Student: Which surface of the target does the binder cover?

Tutor: The target is an AB hydrolase-1 domain-containing protein from Actinomycetes. Our 94-residue minibinder, mainly through its third helix, covers a patch of helices and loops mixing acidic and hydrophobic side chains. All structures and binding changes here come from computation, with nothing measured at the bench.

Student: Here is the target: MATFVLIPGAWLGAWAWEDTARALRERGHAALPITLTGLGERADAAGPDVDLETHIRDITGFVVDQDLRDVTLVAHSYAAVPVTAAAGRLGSRLARVIYLDSAPFAEGTGLLDVMPEEIVDQLRELAAEDGDGWQLPLPPFDVIAAFSSLDGLDEERRELMRARSTPQPFRTFEQRLTGADEPGPDVDRVVVACNDAKALLDAGVPVLDFLNQPPWRHFHLPTGHWPMLSMPLELADTLDAVVSSGR

And the starting binder, our first working design: MARRDFSPRQRRILEDLKDEFADLLERHLDRRADGGDPDDDDDDDDRRDFRQFFRRYEAELDDEDEGDPEFREPLGSLLRAFRSLFSLAFRRRR

Backbone model:
Amino acid sequence: MATFVLIPGAWLGAWAWEDTARALRERGHAALPITLTGLGERADAAGPDVDLETHIRDITGFVVDQDLRDVTLVAHSYAAVPVTAAAGRLGSRLARVIYLDSAPFAEGTGLLDVMPEEIVDQLRELAAEDGDGWQLPLPPFDVIAAFSSLDGLDEERRELMRARSTPQPFRTFEQRLTGADEPGPDVDRVVVACNDAKALLDAGVPVLDFLNQPPWRHFHLPTGHWPMLSMPLELADTLDAVVSSGR
Amino acid sequence: MARRDFSPRQRRILEDLKDEFADLLERHLDRRADGGDPDDDDDDDDRRDFRQFFRRYEAELDDEDEGDPEFREPLGSLLRAFRSLFSLAFRRRR
């Protein structure tokens, strides 16, 4: 039995994890999807001052206030940014961190740093025109496809994303991490790679070699960037296998 | 995902793409390590080379999409991954 804290990526809330969380509970785990400030059912708390520290504290506060132990954090996509910092703050409460189609972010980097310049320009225009200058609505899927695989995301699931997504506080994309500590040496470090992260890891670039070395463990899901929507039961099986094969 | 056997042409495209990107990135990183501060002309030349690289291989993606969708996805994922690494390599420090 493990305790999963499931952290959604940009535009998403706890709602995106519903099927995966149910499947994890059926396998005997505690599964706790959360919604970050300004997103999902917390969209009314959005504002121009919601930033990375807000989201880092959402994660650490949830774990501490619930007095959770032996925590497995699952960071989908954007969530890797605040989770990189949160993982270093949780001490002995944290057993494992799982980067789902994502990776930990280096000192001085943020989400916009890993996007093409022309996409960043389009996102800034979208925030200015439709987001009051401080929030970023879900972009059209033809824009999203330039930076994230849509494989397995059929029209029904795209409609769900359009209906349930809420604007991302844009400051959370613009900020860069500073001063994040490494989690303890005994924390189990895992990547669950979908198509895009798999390609990145397999490319063998030296700056990412550390992810291909112990103690990092890898699992693979053959789908696009949103496995909790495109392959939710298989994602649950994979997450179960991660904790069954680890500490 | 199940491993699929690619044609000899498809395998060459993937191998060439990886080798060419690695070469461009290594040369860029070596230049930055040797000199420290970027010269505007040198950075502009590197950016131009990467943009030409992406245009060339994104054209391959369009061709392969018409004939083999199962090749299109891994090619697309590599191009997205390499665009992310390119973005990191040319980001400005605060």
């Amino acid at each position: 039995m493990a305790t999963f804290v499931l952290i959604p990526g940009a535009w998403l809330g706890a709602w995106a994890w519903e099927d995966t969380a149910r499947a994890l509970r059926e396998r005997g785990h505690a599964a706790l999807p959360i919604t970050l400030t300004g997103l999902g059912e917390r969209a009314d708390a959005a504002g121009p001052d919601v930033d990375l520290e807000t989201h880092i504290r959402d994660i650490t506060g949830f774990v501490v206030d619930q007095d959770l132990r032996d925590v497995t954090l699952v960071a989908h996509s954007y969530a890797a940014v605040p989770v990189t910092a949160a993982a270093g703050r949780l001490g002995s409460r944290l057993a494992r961190v799982i980067y789902l189609d994502s990776a930990p972010f280096a000192e001085g980097t943020g989400l916009l740093d890993v996007m093409p310049e022309e996409i960043v320009d389009q996102l800034r225009e979208l925030a200015a025109e439709d987001g009051d200058g401080w929030q970023l609505p879900l972009p059209p899927f033809d824009v999203i496809a330039a930076f994230s695989s849509l494989d397995g995301l059929d029209e029904e699931r795209r409609e769900l994303m359009r209906a349930r997504s809420t604007p991302q506080p844009f400051r959370t994309f613009e900020q860069r991490l500073t001063g994040a500590d490494e989690p303890g040496p005994d924390v189990d470090r895992v990547v669950v790679a979908c198509n895009d992260a798999k390609a990145l890891l397999d490319a063998g670039v030296p700056v990412l070699d550390f992810l291909n070395q112990p103690p990092w463990r890898h699992f693979h899901l053959p789908t696009g960037h949103w496995p909790m929507l495109s392959m939710p039961l298989e994602l649950a099986d994979t997450l179960d296998a991660v904790v069954s094969s680890g500490r | 995902m199940a491993r699929r056997d690619f044609s000899p042409r498809q395998r060459r495209i993937l191998e060439d793409l990886k080798d060419e990107f690695a070469d461009l990135l290594e040369r860029h990183l070596d230049r930055r390590a040797d000199g420290g501060d970027p010269d505007d002309d040198d950075d502009d030349d590197d950016r131009r080379d990467f943009r030409q690289f992406f245009r060339r291989y994104e054209a391959e993606l369009d061709d392969e999409d018409e004939g083999d969708p199962e090749f299109r996805e891994p090619l697309g994922s590599l191009l997205r991954a390499f665009r992310s690494l390119f973005s990191l390599a040319f980001r400005r420090r605060r």

Would the binder mutation E73T hurt its grip?

Tutor: Yes, predicted binding weakens. In helix 3, E73 hydrogen-bonds to the target's S149 and N195, despite the acidic D151 and D196 nearby. Threonine only grazes D151 and N195, probably lacking the reach.

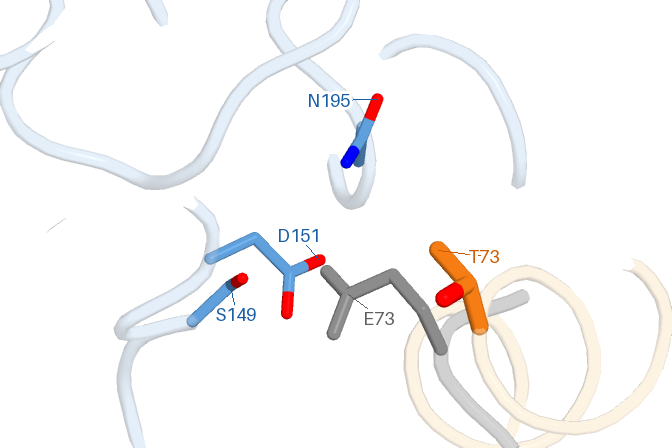
E73T beside target S149, D151 and N195, with the old side chain gray, the new one orange and target residues blue. The close-ups each come from a single predicted structure, whose polar contacts are dashed; a bond that most other predictions lack is treated as absent in the text.

Student: So if I introduce S77N, does binding go down?

Tutor: Yes, it drops sharply in the prediction. One turn along, serine hydrogen-bonds to target D196. Asparagine loses that bond, and the binder's E73 loses both of its own, suggesting the larger side chain unsettles the whole polar cluster.

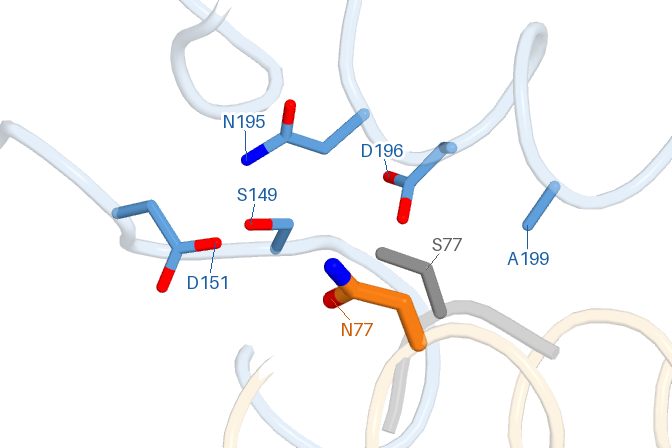
S77N with target S149, D151, N195, D196 and A199.

Student: Does S84N/L88R/R91S give better affinity than the working design?

Tutor: No, far poorer predicted affinity, with no reliable placement on the target. Originally, S84 and L88 hydrogen-bond to the backbone of target V114 and D113 respectively, while R91, in the binder's tail, rests against T109 and D113. We cannot single out one mutation.

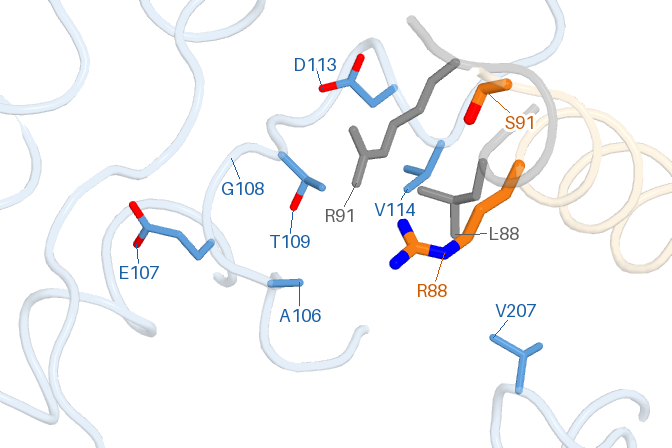
L88R and R91S near target T109, D113 and V114.

Student: How does A81T fare?

Tutor: About equally, by prediction, so we keep alanine. Both side chains lie against target L200, so this helix 3 site seems to accept a little extra bulk without benefit.

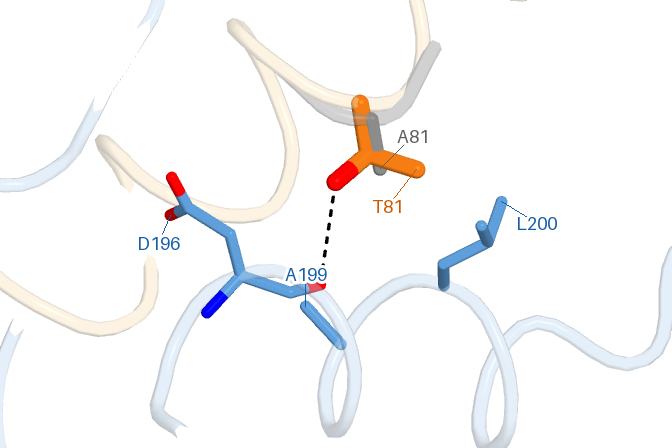
A81T with target D196, A199 and L200.

Student: Would M1Y/L88V loosen the grip?

Tutor: Yes, modelled binding weakens. Tyrosine gives up the N-terminal contact with target H220. Valine still meets V114 but loses the backbone bond to D113, and the binder's R92 loses its bond to R176. Branching near the backbone may disturb the helix end, though neither mutation is tested alone.

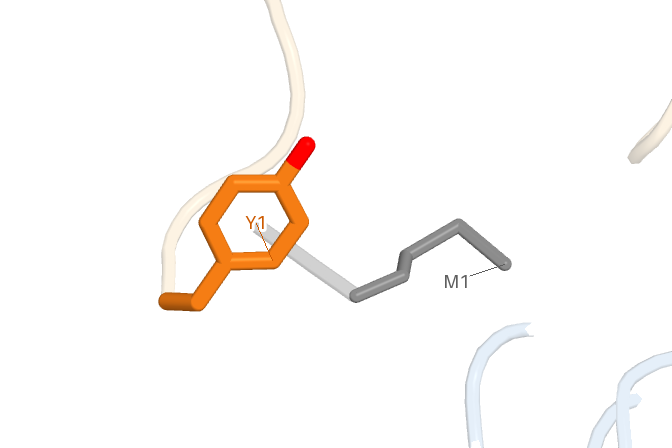
M1Y, with the old binder laid onto the new pose and no target residue close enough to draw.

Student: If I introduce R80N/R83H/L88I, does binding fall?

Tutor: Yes, steeply in the model, which finds no convincing complex. R80 lies along target A146 through S149 and forms a salt bridge with D196, while R83 forms one with E118. Removing both charges plausibly costs much, but replacing L88 could contribute too.

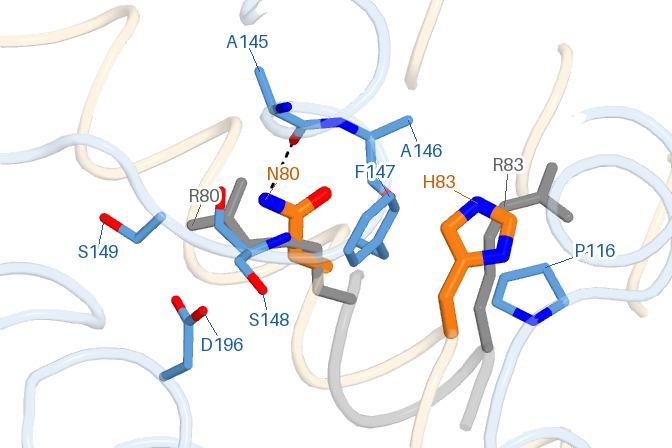
R80N and R83H near target P116, A146, F147 and D196.

Student: Does L85F improve affinity?

Tutor: No, computed affinity is much poorer, and the binder's position becomes uncertain. Leucine sits against target L200 and V205. Phenylalanine is also hydrophobic, so its big, rigid ring is the likely problem.

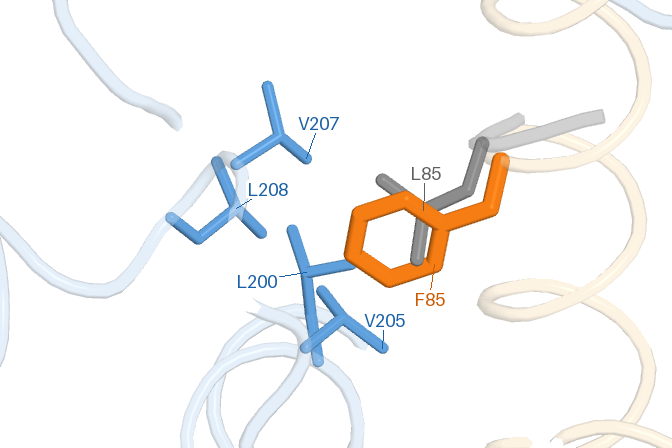
L85F with target L200, V205, V207 and L208.

Student: How does A22N/E26R/R92K compare?

Tutor: It is predicted to fare better and becomes the working design. In helix 1, alanine had no lasting contact, whereas N22 hydrogen-bonds to the backbone of target A203. Position 26 stays off the interface, and K92 keeps the backbone bond to R176. The binder's R80 loses some packing against D196 but retains the salt bridge. The new bond is a plausible cause, though not an isolated one.

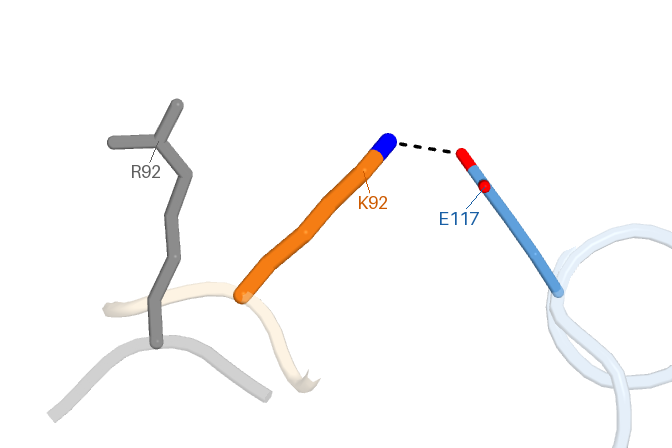
R92K near target E117.

Student: Would S87D hurt the grip?

Tutor: Yes, predicted binding weakens greatly, leaving no dependable arrangement. Serine nestles against target V114 and hydrogen-bonds to the backbone of M115. Aspartate probably brings an unwelcome charge close to that backbone and the acidic D113 and E117.

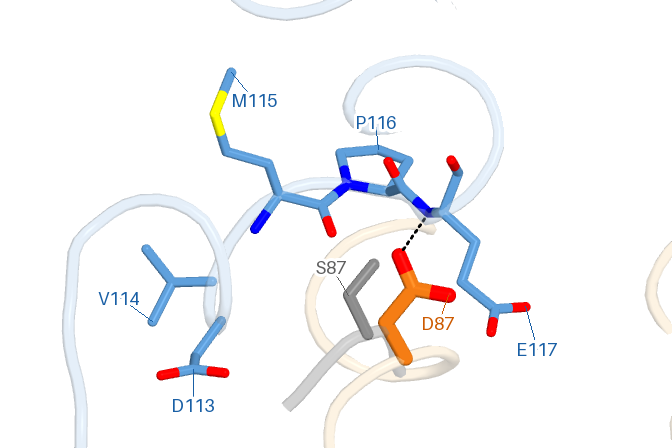
S87D beside target D113 through E117.

Student: And if I introduce S87D/R91W/K92R, does binding go down?

Tutor: Yes, far down in the model, again without a trustworthy placement. R91 touches target D113 but sits near the like-charged R176. Removing that charge and restoring R92 brings no rescue, and S87D alone could account for the result.

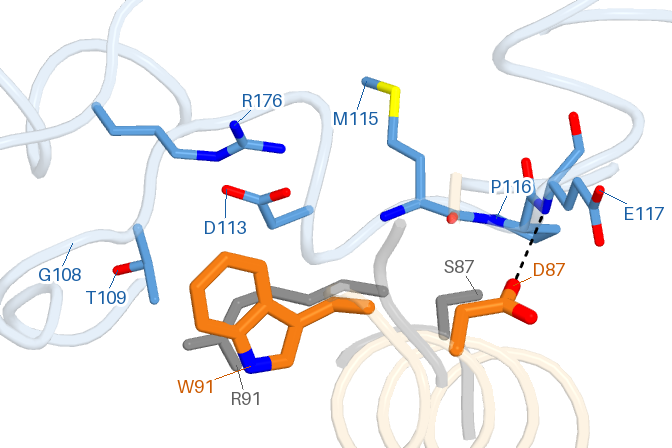
R91W and S87D near target D113, M115, E117 and R176.

Student: Does E73K/L78H/R91T give better affinity?

Tutor: No, poorer predicted affinity. H78 still meets target A199, and T91 still meets D113. Lysine might seem suited to the acidic surroundings of position 73, yet it makes no stable contact. That loss may outweigh new helix 1 contacts with target D202 and V205.

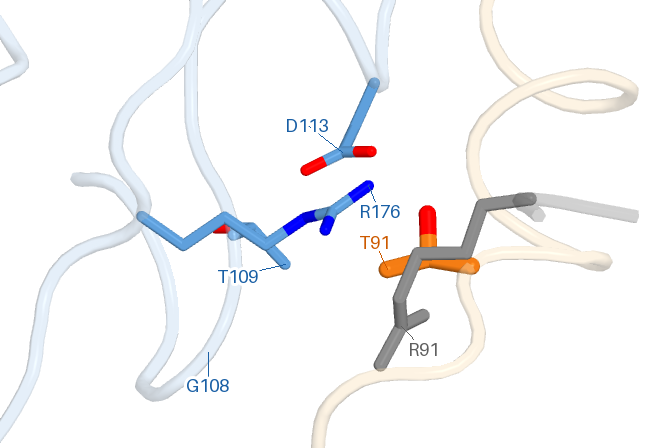
R91T with target G108, T109, D113 and R176.

Student: Briefly, how does R83M/R91Q/K92A fare?

Tutor: Worse, as modelled. Methionine keeps the contact with target P116 but cannot form the salt bridge to E118. Q91 stays against D113, while A92 loses the bond to R176. Either loss could matter, even though the binder's R80 regains its packing against D196.

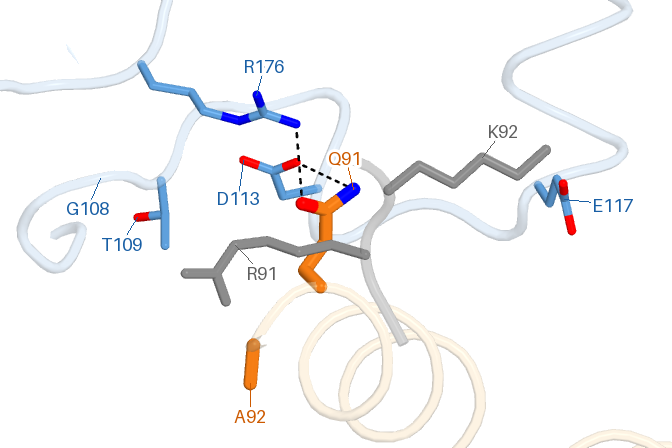
R91Q and K92A near target D113, E117 and R176.

Student: Would R80Y weaken the hold?

Tutor: Yes, severely in the prediction, which no longer settles on a binding mode. Tyrosine offers bulk but cannot pair charges with target D196. This single mutation suggests the site needs arginine's charge, its flexible reach, or both.

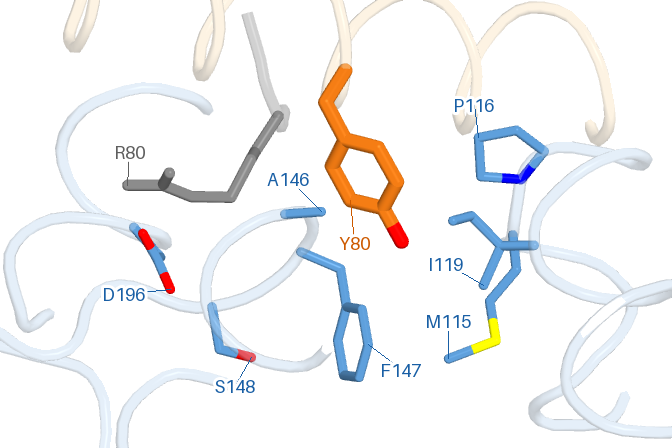
R80Y near target A146, F147, S148 and D196.

Student: So with L85V, does binding go down?

Tutor: No, predicted binding goes up, and we carry it forward. Valine keeps target V205 and lets go of L200, while the binder's F82 now reaches V205 too. Considering the phenylalanine result, a smaller hydrophobic residue probably lets the helix seat better.

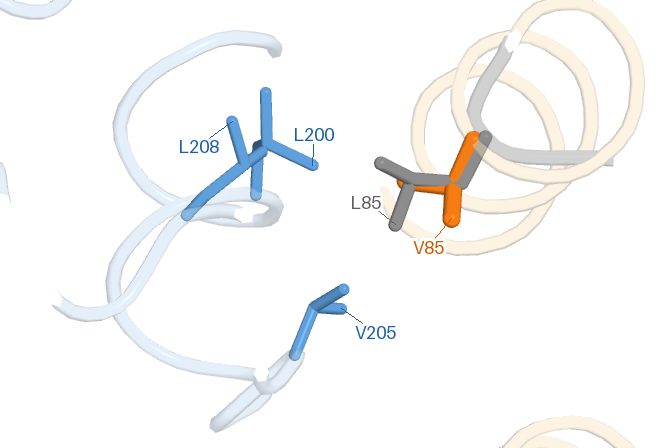
L85V with target L200, V205 and L208.

Student: Does G35R/E73Q/S84M raise affinity?

Tutor: No, computed affinity is about equal, so the working design stands. Position 35, in helix 1, stays clear of the target. Q73 and M84 lose their hydrogen bonds but still lie against target N195 and V114 respectively. Those bonds may be dispensable if contact persists, although the mutations could offset each other.

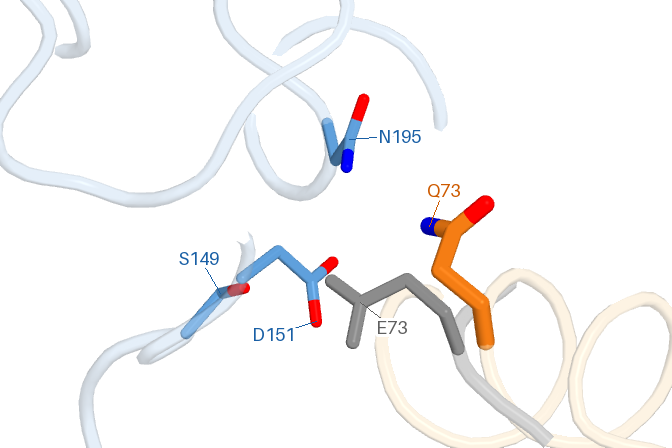
E73Q with target S149, D151 and N195.

Student: How does P74L/A81G fare?

Tutor: Better, by prediction, making it the working design. L74 brushes target A199, where proline made no consistent contact, and G81 only skims L200. Meanwhile, the binder's F82 and V85 gain contact with L200, and N22 adds a bond to the G204 backbone. Glycine may make room, or removing proline may relax helix 3; we cannot separate the two.

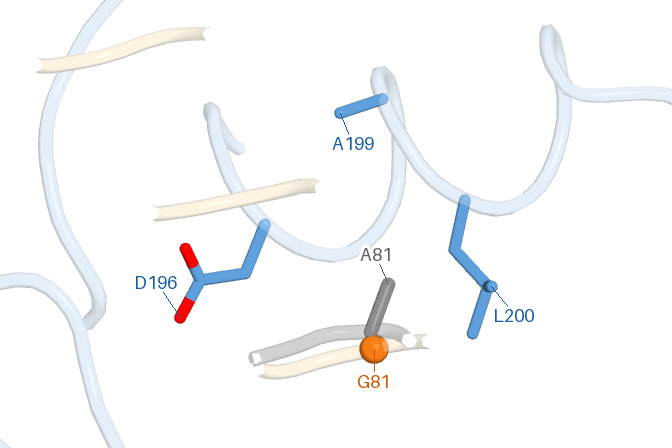
A81G beside target D196, A199 and L200.

Student: Would S87A/L88Y/A89L hurt the grip?

Tutor: No, modelled binding holds steady, and we leave these mutations behind. A87 loses its hydrogen bond but rests against target V114 and M115. Y88 gives up V114 while keeping T109 and the backbone bond to D113, and position 89 stays off the interface. The binder's N22 loses its G204 bond, perhaps balanced by R91 no longer sitting close to R176.

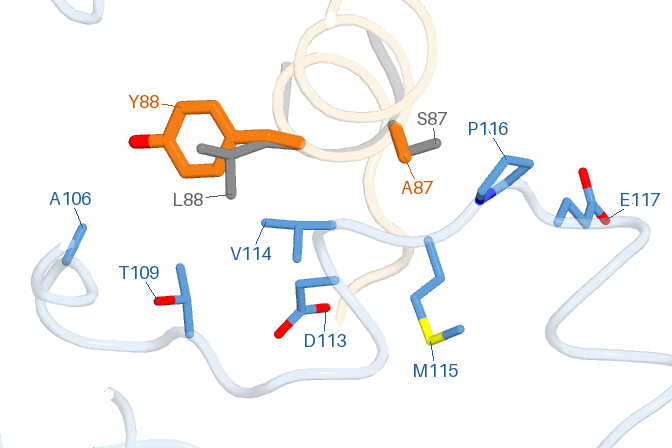
S87A and L88Y near target T109, D113, V114 and M115.

Student: Which design comes out best overall?

Tutor: The one carrying A22N/E26R/P74L/A81G/L85V/R92K, predicted to bind far better than the start, with a confidently modelled interface: MARRDFSPRQRRILEDLKDEFNDLLRRHLDRRADGGDPDDDDDDDDRRDFRQFFRRYEAELDDEDEGDPEFRELLGSLLRGFRSVFSLAFRKRR

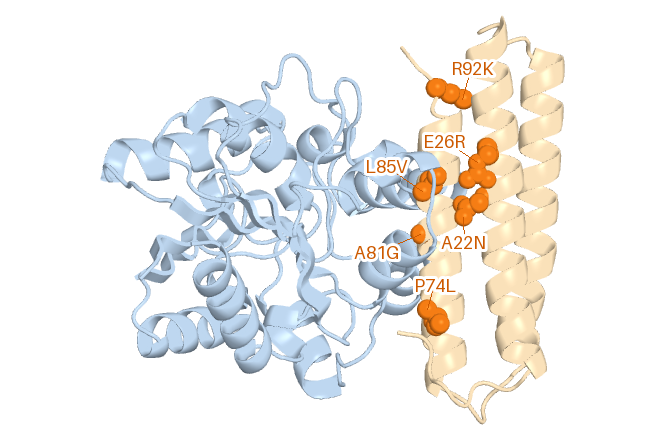
The final complex, with the target pale blue, the binder pale orange and side chains that differ from the start as orange spheres.

Student: So what does this target want from a binder?

Tutor: The predictions favor a helix with arginine at 80 and a small serine at 77, both engaging target D196. Arginine at 83, paired with E118, also looks worth keeping, though it only changes in combinations. Position 73 suits glutamate, or perhaps glutamine, reaching N195.

Against the target's hydrophobic L200 and V205, they favor the binder's F82 with a compact valine at 85, and glycine at 81 together with leucine at 74. Along target D113 to M115, they favor a small neutral residue at 87 and one at 88 that preserves the backbone bond, such as leucine or tyrosine. From helix 1, asparagine at 22 can bond to the target backbone at A203 and G204.

The clearest things to avoid, by these predictions, are threonine at 73, asparagine at 77, tyrosine at 80, phenylalanine at 85 and aspartate at 87.